Our target is a recombinase family protein from Streptomyces: MSPHNAVKHGADVLSLVAFDRGREKHTGGGTPTAGRDHPSWPRTSAQVKGQSRAGQLRGLRQHFYRQTVGAQADHPLRVLAYSLVPSPRARPDEDWGTLQAEADQLGYAIAARLHDVAVPVTTTYFPASSASQGVYTPPWDRPGWREAERQLREGLADGVLVLDRHNISSDDDEYHAVIKHLGEHCRAFLHLVISEEPVAPT

We start from this 78-residue minibinder: MRLASLSPEERRAFSRLVMRLYRYAEYFFGVEDEEDFFAALSDPEKKRRMFEKVAGGDESLFSSLEEIRELFEEAMRQ

Predicted starting complex, target first:
């Protein structure tokens, strides 16, 4: 592991990961005792922490990445390259180039390349119009994604590599569900070339 | 049972709907198999959420869990 990665992930992760192993941890459930520092009201919930939804989702994604890497440290990780192309005539070829470059940079092996065509949410026999905030079918209804999930469950790869979150879903609840499902049920991580939260231009 | 009166095309449409319910449950409730799926369908709040997202909230599309189970088991055999 490179010194750069060890510094960024190891030290901070080890400090925080202790909470995961903390059987001696804070008794948890204890009744809060003090409010002297809290005059009358907290500010609105929008001001709590200031963390955006995108930042929270990135944190969850990074949590499962660290969990996967920690279980298999220092061996080559295998990823499925996945692309959601915008139309039936679009080709994922440009995406493959970008995903290969990212995999090369990080030492990932691309085990397979899978793609889906973005399809608007449609109803054929029974409408589902109240369902998704996303305009397109969710990942679990896409044949390429179902194949990716099958390969992960069979242990053929350790994670999925995509350009950005829109290849998964623009709906925060769907995106959250995918990250959790991969981590908890497939023992796999999700990696984005372009992070969920735009870095402030400053 | 009502399923026996469906045309083949109607039966396929109901089968697709059941599989959408199952996939939603896999992702939102951690369902891993048939037993988990039917436990989720027996929980009124989870059932409401599945149908709201997948079928416009219309839980009356199926008369019983047995209809759902028959379609689910058929779909899983394919």
């Amino acid at each position: 592991m490179s010194p750069h990665n060890a510094v960024k992930h190891g030290a901070d992760v080890l400090s925080l990961v202790a909470f995961d192993r903390g059987r001696e941890k804070h008794t948890g459930g204890g009744t809060p005792t003090a409010g002297r520092d809290h005059p009358s009201w907290p500010r609105t919930s929008a001001q709590v922490k200031g963390q955006s939804r995108a930042g929270q989702l990135r944190g969850l994604r990074q949590h499962f990445y660290r969990q996967t890497v920690g279980a298999q440290a220092d061996h080559p990780l295998r990823v499925l390259a996945y692309s959601l192309v915008p139309s039936p005539r679009a080709r994922p070829d440009e995406d493959w180039g970008t995903l290969q470059a990212e995999a090369d940079q990080l030492g990932y092996a691309i085990a397979a390349r899978l793609h889906d065509v973005a399809v608007p949410v449609t109803t054929t026999y029974f409408p589902a119009s109240s369902a998704s905030q996303g305009v397109y079918t969710p990942p679990w209804d896409r044949p390429g994604w179902r194949e990716a999930e099958r390969q992960l469950r069979e242990g053929l790869a350790d994670g999925v590599l995509v350009l950005d979150r829109h290849n998964i879903s623009s709906d925060d609840d769907e995106y959250h569900a995918v990250i959790k499902h991969l981590g908890e049920h497939c023992r796999a991580f999700l990696h984005l070339v372009i992070s969920e939260e735009p870095v402030a231009p400053t | 049972m009502r399923l026996a009166s469906l045309s083949p095309e109607e039966r396929r449409a109901f089968s697709r709907l059941v599989m959408r319910l199952y996939r939603y449950a896999e992702y939102f409730f951690g369902v891993e198999d048939e037993e988990d799926f039917f436990a989720a369908l027996s929980d009124p709040e989870k059932k409401r959420r599945m149908f709201e997202k997948v079928a416009g909230g219309d839980e009356s599309l199926f008369s019983s869990l047995e209809e759902i189970r028959e379609l689910f088991e058929e779909a899983m055999r394919q």

The site has two parts. Target helices present aromatic W140, W145 and H181 among charged D141, R146 and E149, while a target loop offers F126. The binder's first helix spans both, with R23, Y27 and F28 against the helices and F14 and L17 against the loop.

Every structure and binding change here is a computer prediction rather than a measurement. We compare each mutant with the current lead, initially the starting design.

## Mutant 1: A13W

We begin in helix 1 with A13W, and computed binding is about unchanged. Alanine and tryptophan both rest against target Y125, so the larger side chain finds no new partner. We keep alanine.

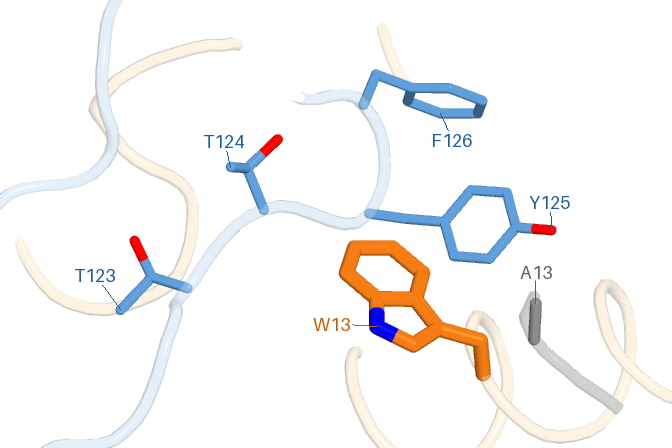
A13W, with the old side chain gray, the new one orange, and target T123, T124, Y125 and F126 blue. Only one of the repeated predictions is pictured each time, with dashes for its possible hydrogen bonds; the discussion ignores those that don't recur across predictions.

## Mutant 2: R23P

R23P, further along that helix, is predicted to bind worse. Arginine lies against target W140 and R146 and forms a salt bridge with D141. Proline retains only W140, and the binder shifts, bringing its A13 against target F126. The lost bridge probably matters, and proline may also strain the helix.

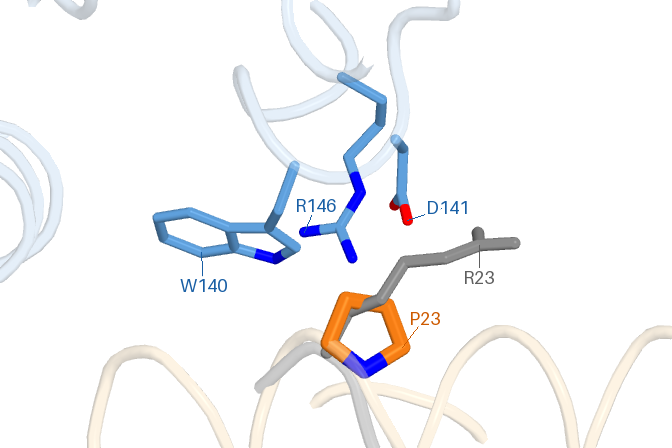
R23P beside target W140, D141 and R146.

## Mutant 3: F28W

With F28W, also in helix 1, computed binding goes down sharply. Phenylalanine fits against target W140, D173 and A177, whereas the mutant cannot be placed reliably. The double ring may be too large for that space.

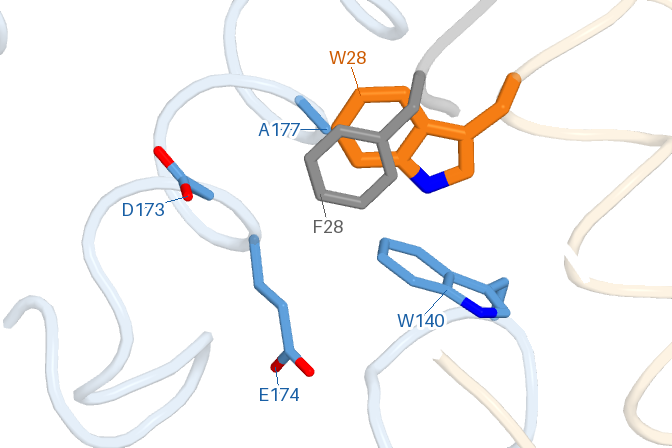
F28W with target W140, D173, E174 and A177.

## Mutant 4: E26M

E26M, in helix 1, is a better predicted binder. Glutamate held a negative charge near target E149; methionine just brushes E149, R153 and H181. Relief of that repulsion is a plausible contribution. This mutant becomes the current lead.

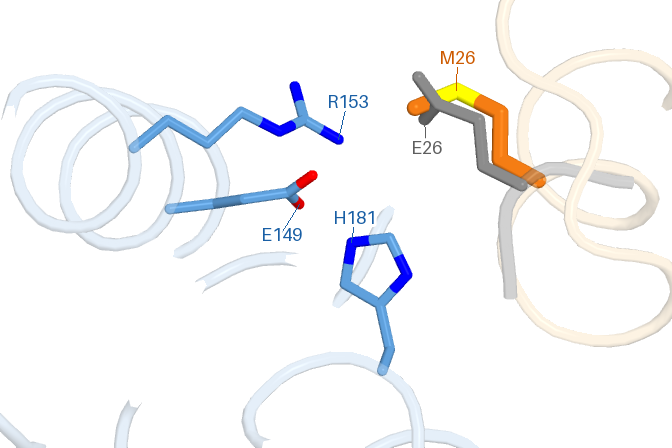
E26M near target E149, R153 and H181.

## Mutant 5: R23M

Added to the new lead, R23M ranks far worse, and no dependable binding arrangement emerges. Methionine removes a positive charge near target R146 but cannot form the salt bridge to D141, apparently a poor trade.

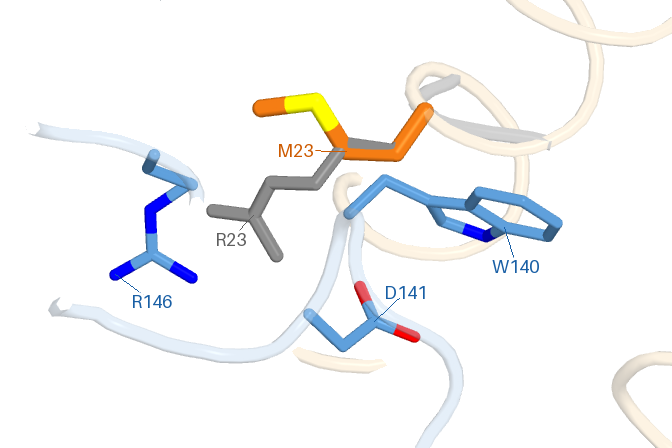
R23M overlaid on the earlier design's pose, with target W140, D141 and R146.

## Mutant 6: F28H

F28H is a much poorer predicted binder. Its position on the target becomes uncertain. Histidine is smaller and more polar than phenylalanine and may cover target W140 and A177 poorly. Together with the tryptophan result, this suggests that an aromatic ring alone is insufficient.

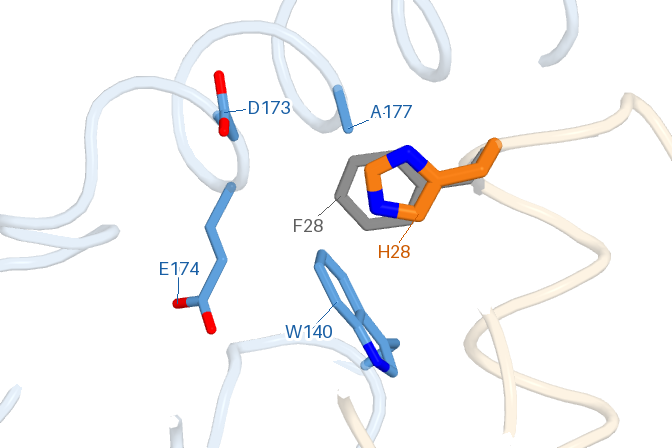
F28H laid onto the earlier design's pose, beside target W140, D173, E174 and A177.

## Mutant 7: Y27K

Computed binding drops steeply with Y27K. This helix 1 tyrosine nestles among target W140, E149, A177, V178 and H181, and hydrogen bonds to W145 and E149. Lysine could in principle pair with E149, yet no convincing complex forms. A flexible charged chain seems unable to replace the ring and its hydroxyl.

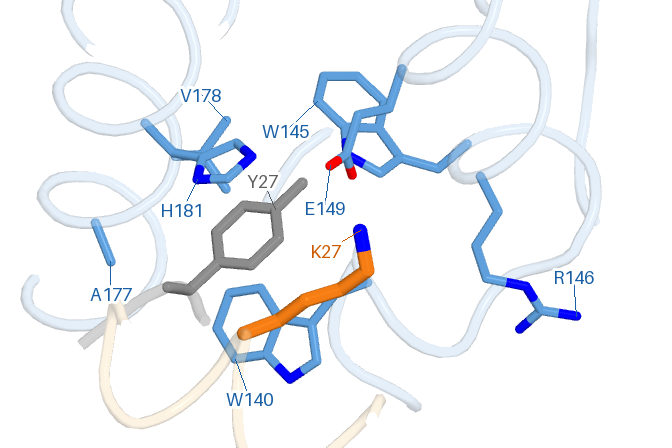
Y27K superimposed on the earlier design's pose, among target residues including W140, W145, E149 and H181.

## Mutant 8: M26Q

M26Q ranks worse. Of methionine's light contacts with target E149, R153 and H181, glutamine keeps only the last, and binder loop residue E32 loses its hydrogen bond to target H185. Both side chains are neutral, so methionine's hydrophobic character may count too.

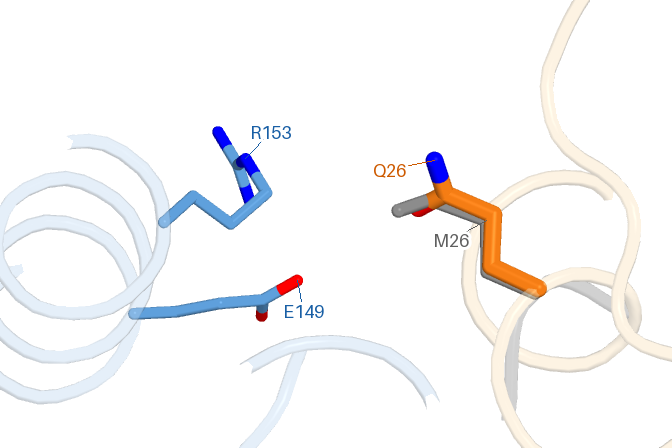
M26Q with target E149 and R153.

## Mutant 9: R23Q

Next is R23Q, which is predicted to bind much worse. Glutamine can hydrogen bond, but it is shorter than arginine and uncharged, and the binder finds no clear placement. All three replacements point toward a need for arginine's reach and charge at target D141.

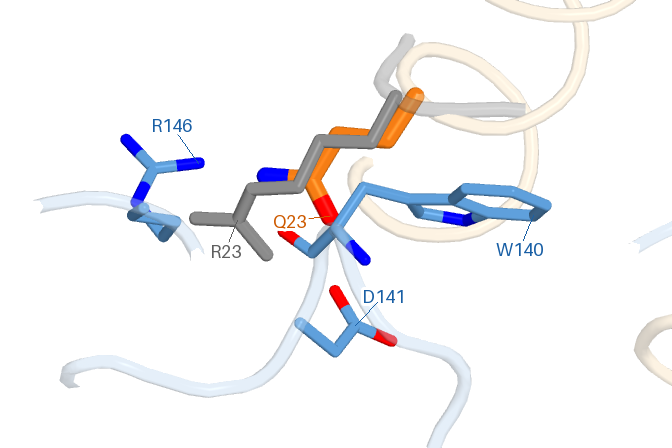
R23Q alongside target W140, D141 and R146.

## Mutant 10: K53Q

Moving to helix 3, K53Q ranks about the same. Lysine grazes target loop residues S129 and A131, while glutamine grazes S132 and Q133. One marginal contact seems as good as another, and lysine stays.

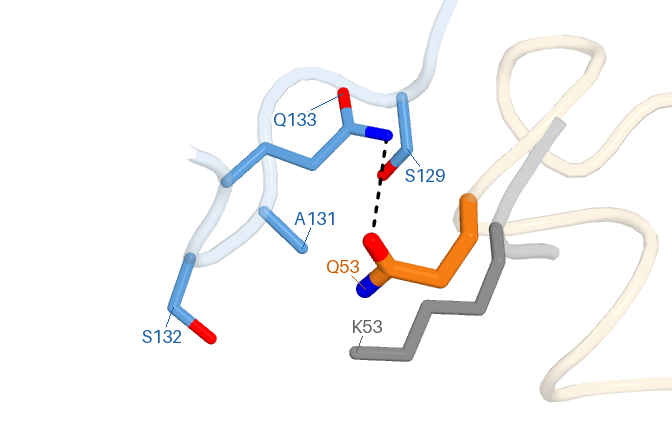
K53Q by target S129, A131, S132 and Q133.

## Mutant 11: E52D

Next door, E52D lowers computed binding. Either acid only skims target S129. Elsewhere, binder R23 stops packing against target R146, and binder E32 loses its bond to target H185. The local contacts do not explain why a shorter side chain has these effects.

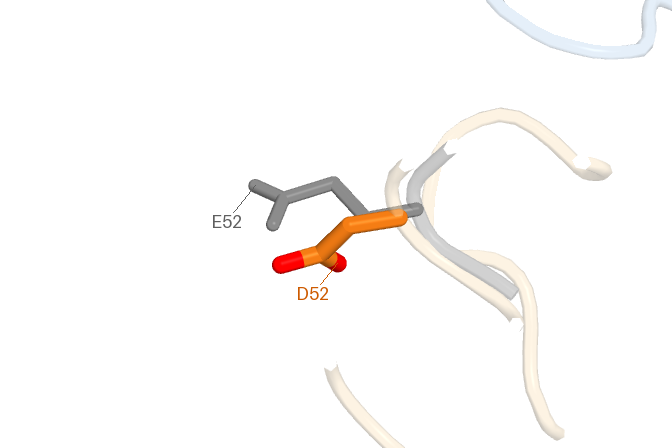
E52D, with no target residue close enough to draw.

## Mutant 12: M26Y

M26Y makes a far poorer predicted binder. Yet tyrosine presses against target H181, which methionine only brushed, and binder R20 gains a salt bridge to target D141. These added contacts do not account for the decline, though the rigid ring may be harder to accommodate.

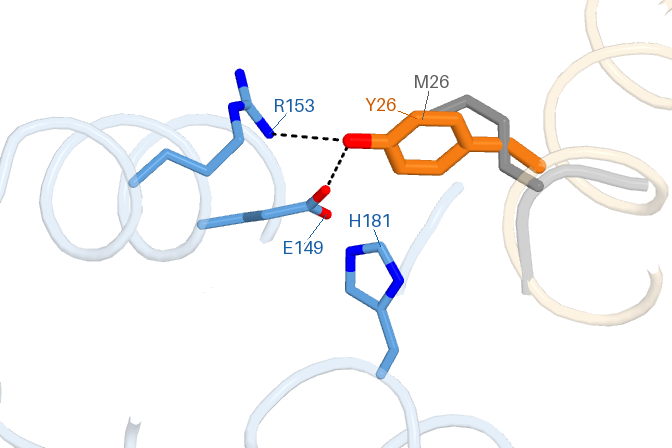
M26Y next to target E149, R153 and H181.

## Mutant 13: V54H

Back in helix 3, V54H ranks much worse. Valine has only a glancing contact with target S129, but with histidine the complex is no longer reliably predicted. So small a contact explains little; perhaps the swap disturbs the binder's own packing.

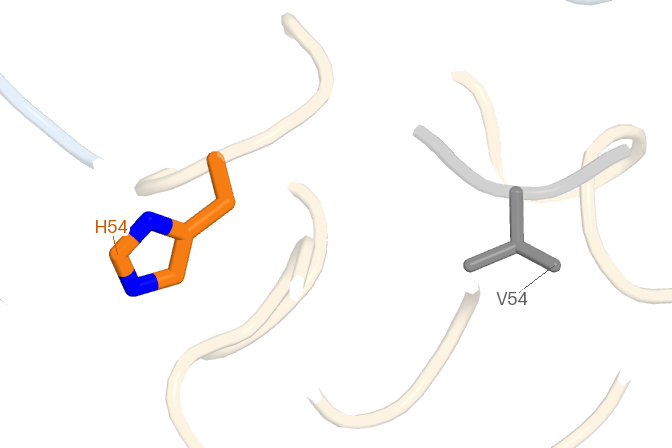
V54H overlaid on the earlier design's pose, with no target residue near enough to show.

## Mutant 14: Y27T

Y27T sends computed binding far down and leaves the binding geometry unresolved. Threonine has a hydroxyl, but is probably too short to reach target W145 and E149 or fill the space beside W140 and H181.

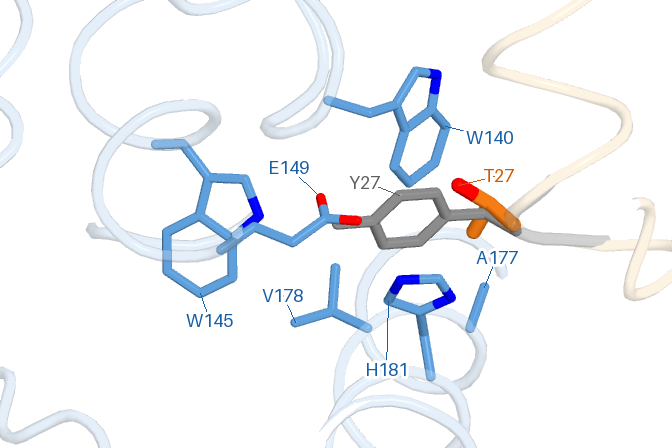
Y27T placed on the earlier design's pose, with target W140, W145, E149, A177, V178 and H181.

## Mutant 15: Y27F

Y27F is predicted to bind far worse, with no trustworthy fit to the target. This swap keeps the ring and removes only the hydroxyl, which suggests that tyrosine's hydrogen bonds to target W145 and E149 are central.

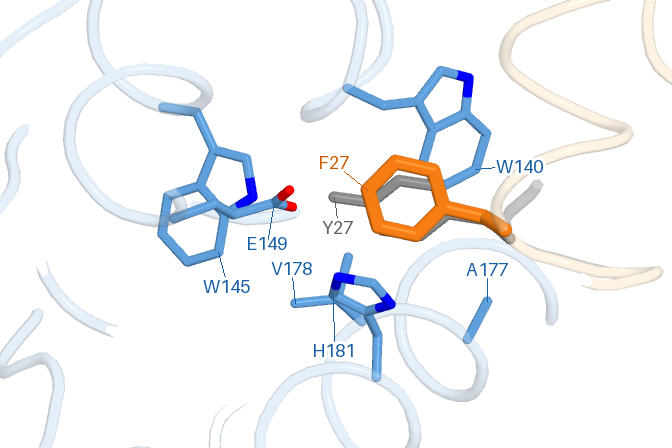
Y27F among target W140, W145, E149, A177, V178 and H181.

## Mutant 16: R16D

With R16D, in helix 1, computed binding goes up greatly. Neither residue keeps a lasting contact with the target, and binder E32 even loses its bond to target H185, so that bond appears dispensable. The contacts leave the gain unexplained. Charge reversal might alter longer-range electrostatics or interactions within the binder. The current lead now carries R16D+E26M.

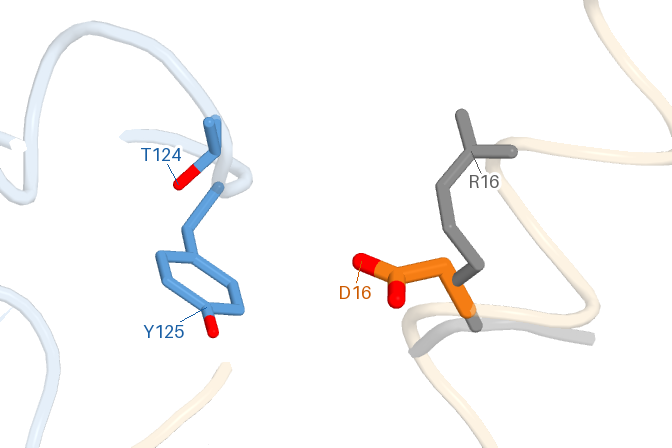
R16D with target T124 and Y125.

## Mutant 17: R77A

R77A, in helix 4, leaves predicted binding essentially level. Neither arginine nor alanine consistently touches the target, and the swap is not kept.

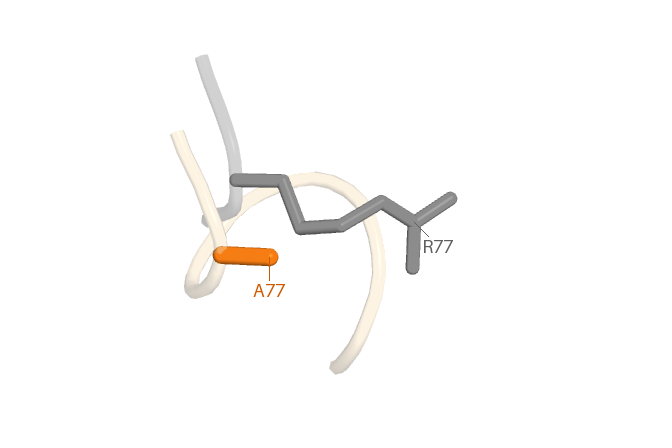
R77A, with no target residue within drawing range.

## What this target wants

The best design, R16D+E26M, ranks far better than the start and has a confidently predicted interface. Here is its sequence: MRLASLSPEERRAFSDLVMRLYRYAMYFFGVEDEEDFFAALSDPEKKRRMFEKVAGGDESLFSSLEEIRELFEEAMRQ

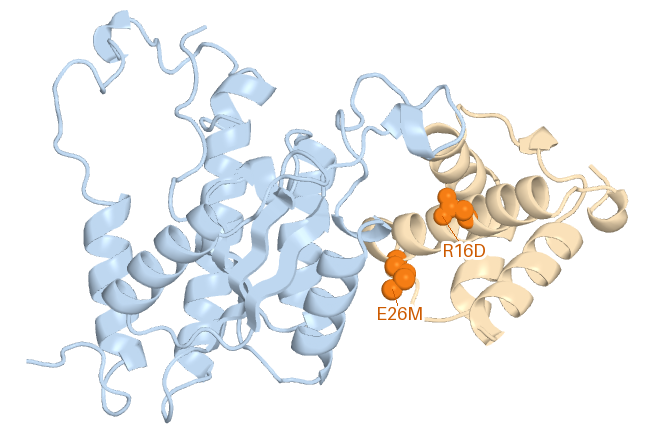
The final complex, with the target pale blue, the binder pale orange, and the R16D+E26M side chains as orange spheres.

The predictions favor an interface carried by binder helix 1. At position 23 they favor arginine, which bridges to target D141 and, in the final complex, also hydrogen bonds to the backbone of W140. At 27 they favor tyrosine, with a ring for packing and a hydroxyl for target W145 and E149. At 28, phenylalanine appears the right size and polarity for target W140 and A177. Binder F14 and L17 provide hydrophobic cover for target F126, although neither was varied.

Around this core, the predictions favor flexible, nonpolar methionine at binder position 26, near target E149, and aspartate at 16, for reasons the contacts do not reveal. They argue against glutamate, glutamine or tyrosine at 26, aspartate at 52 and histidine at 54. Above all, they argue against replacing R23, Y27 or F28, where every swap tried lowers computed binding.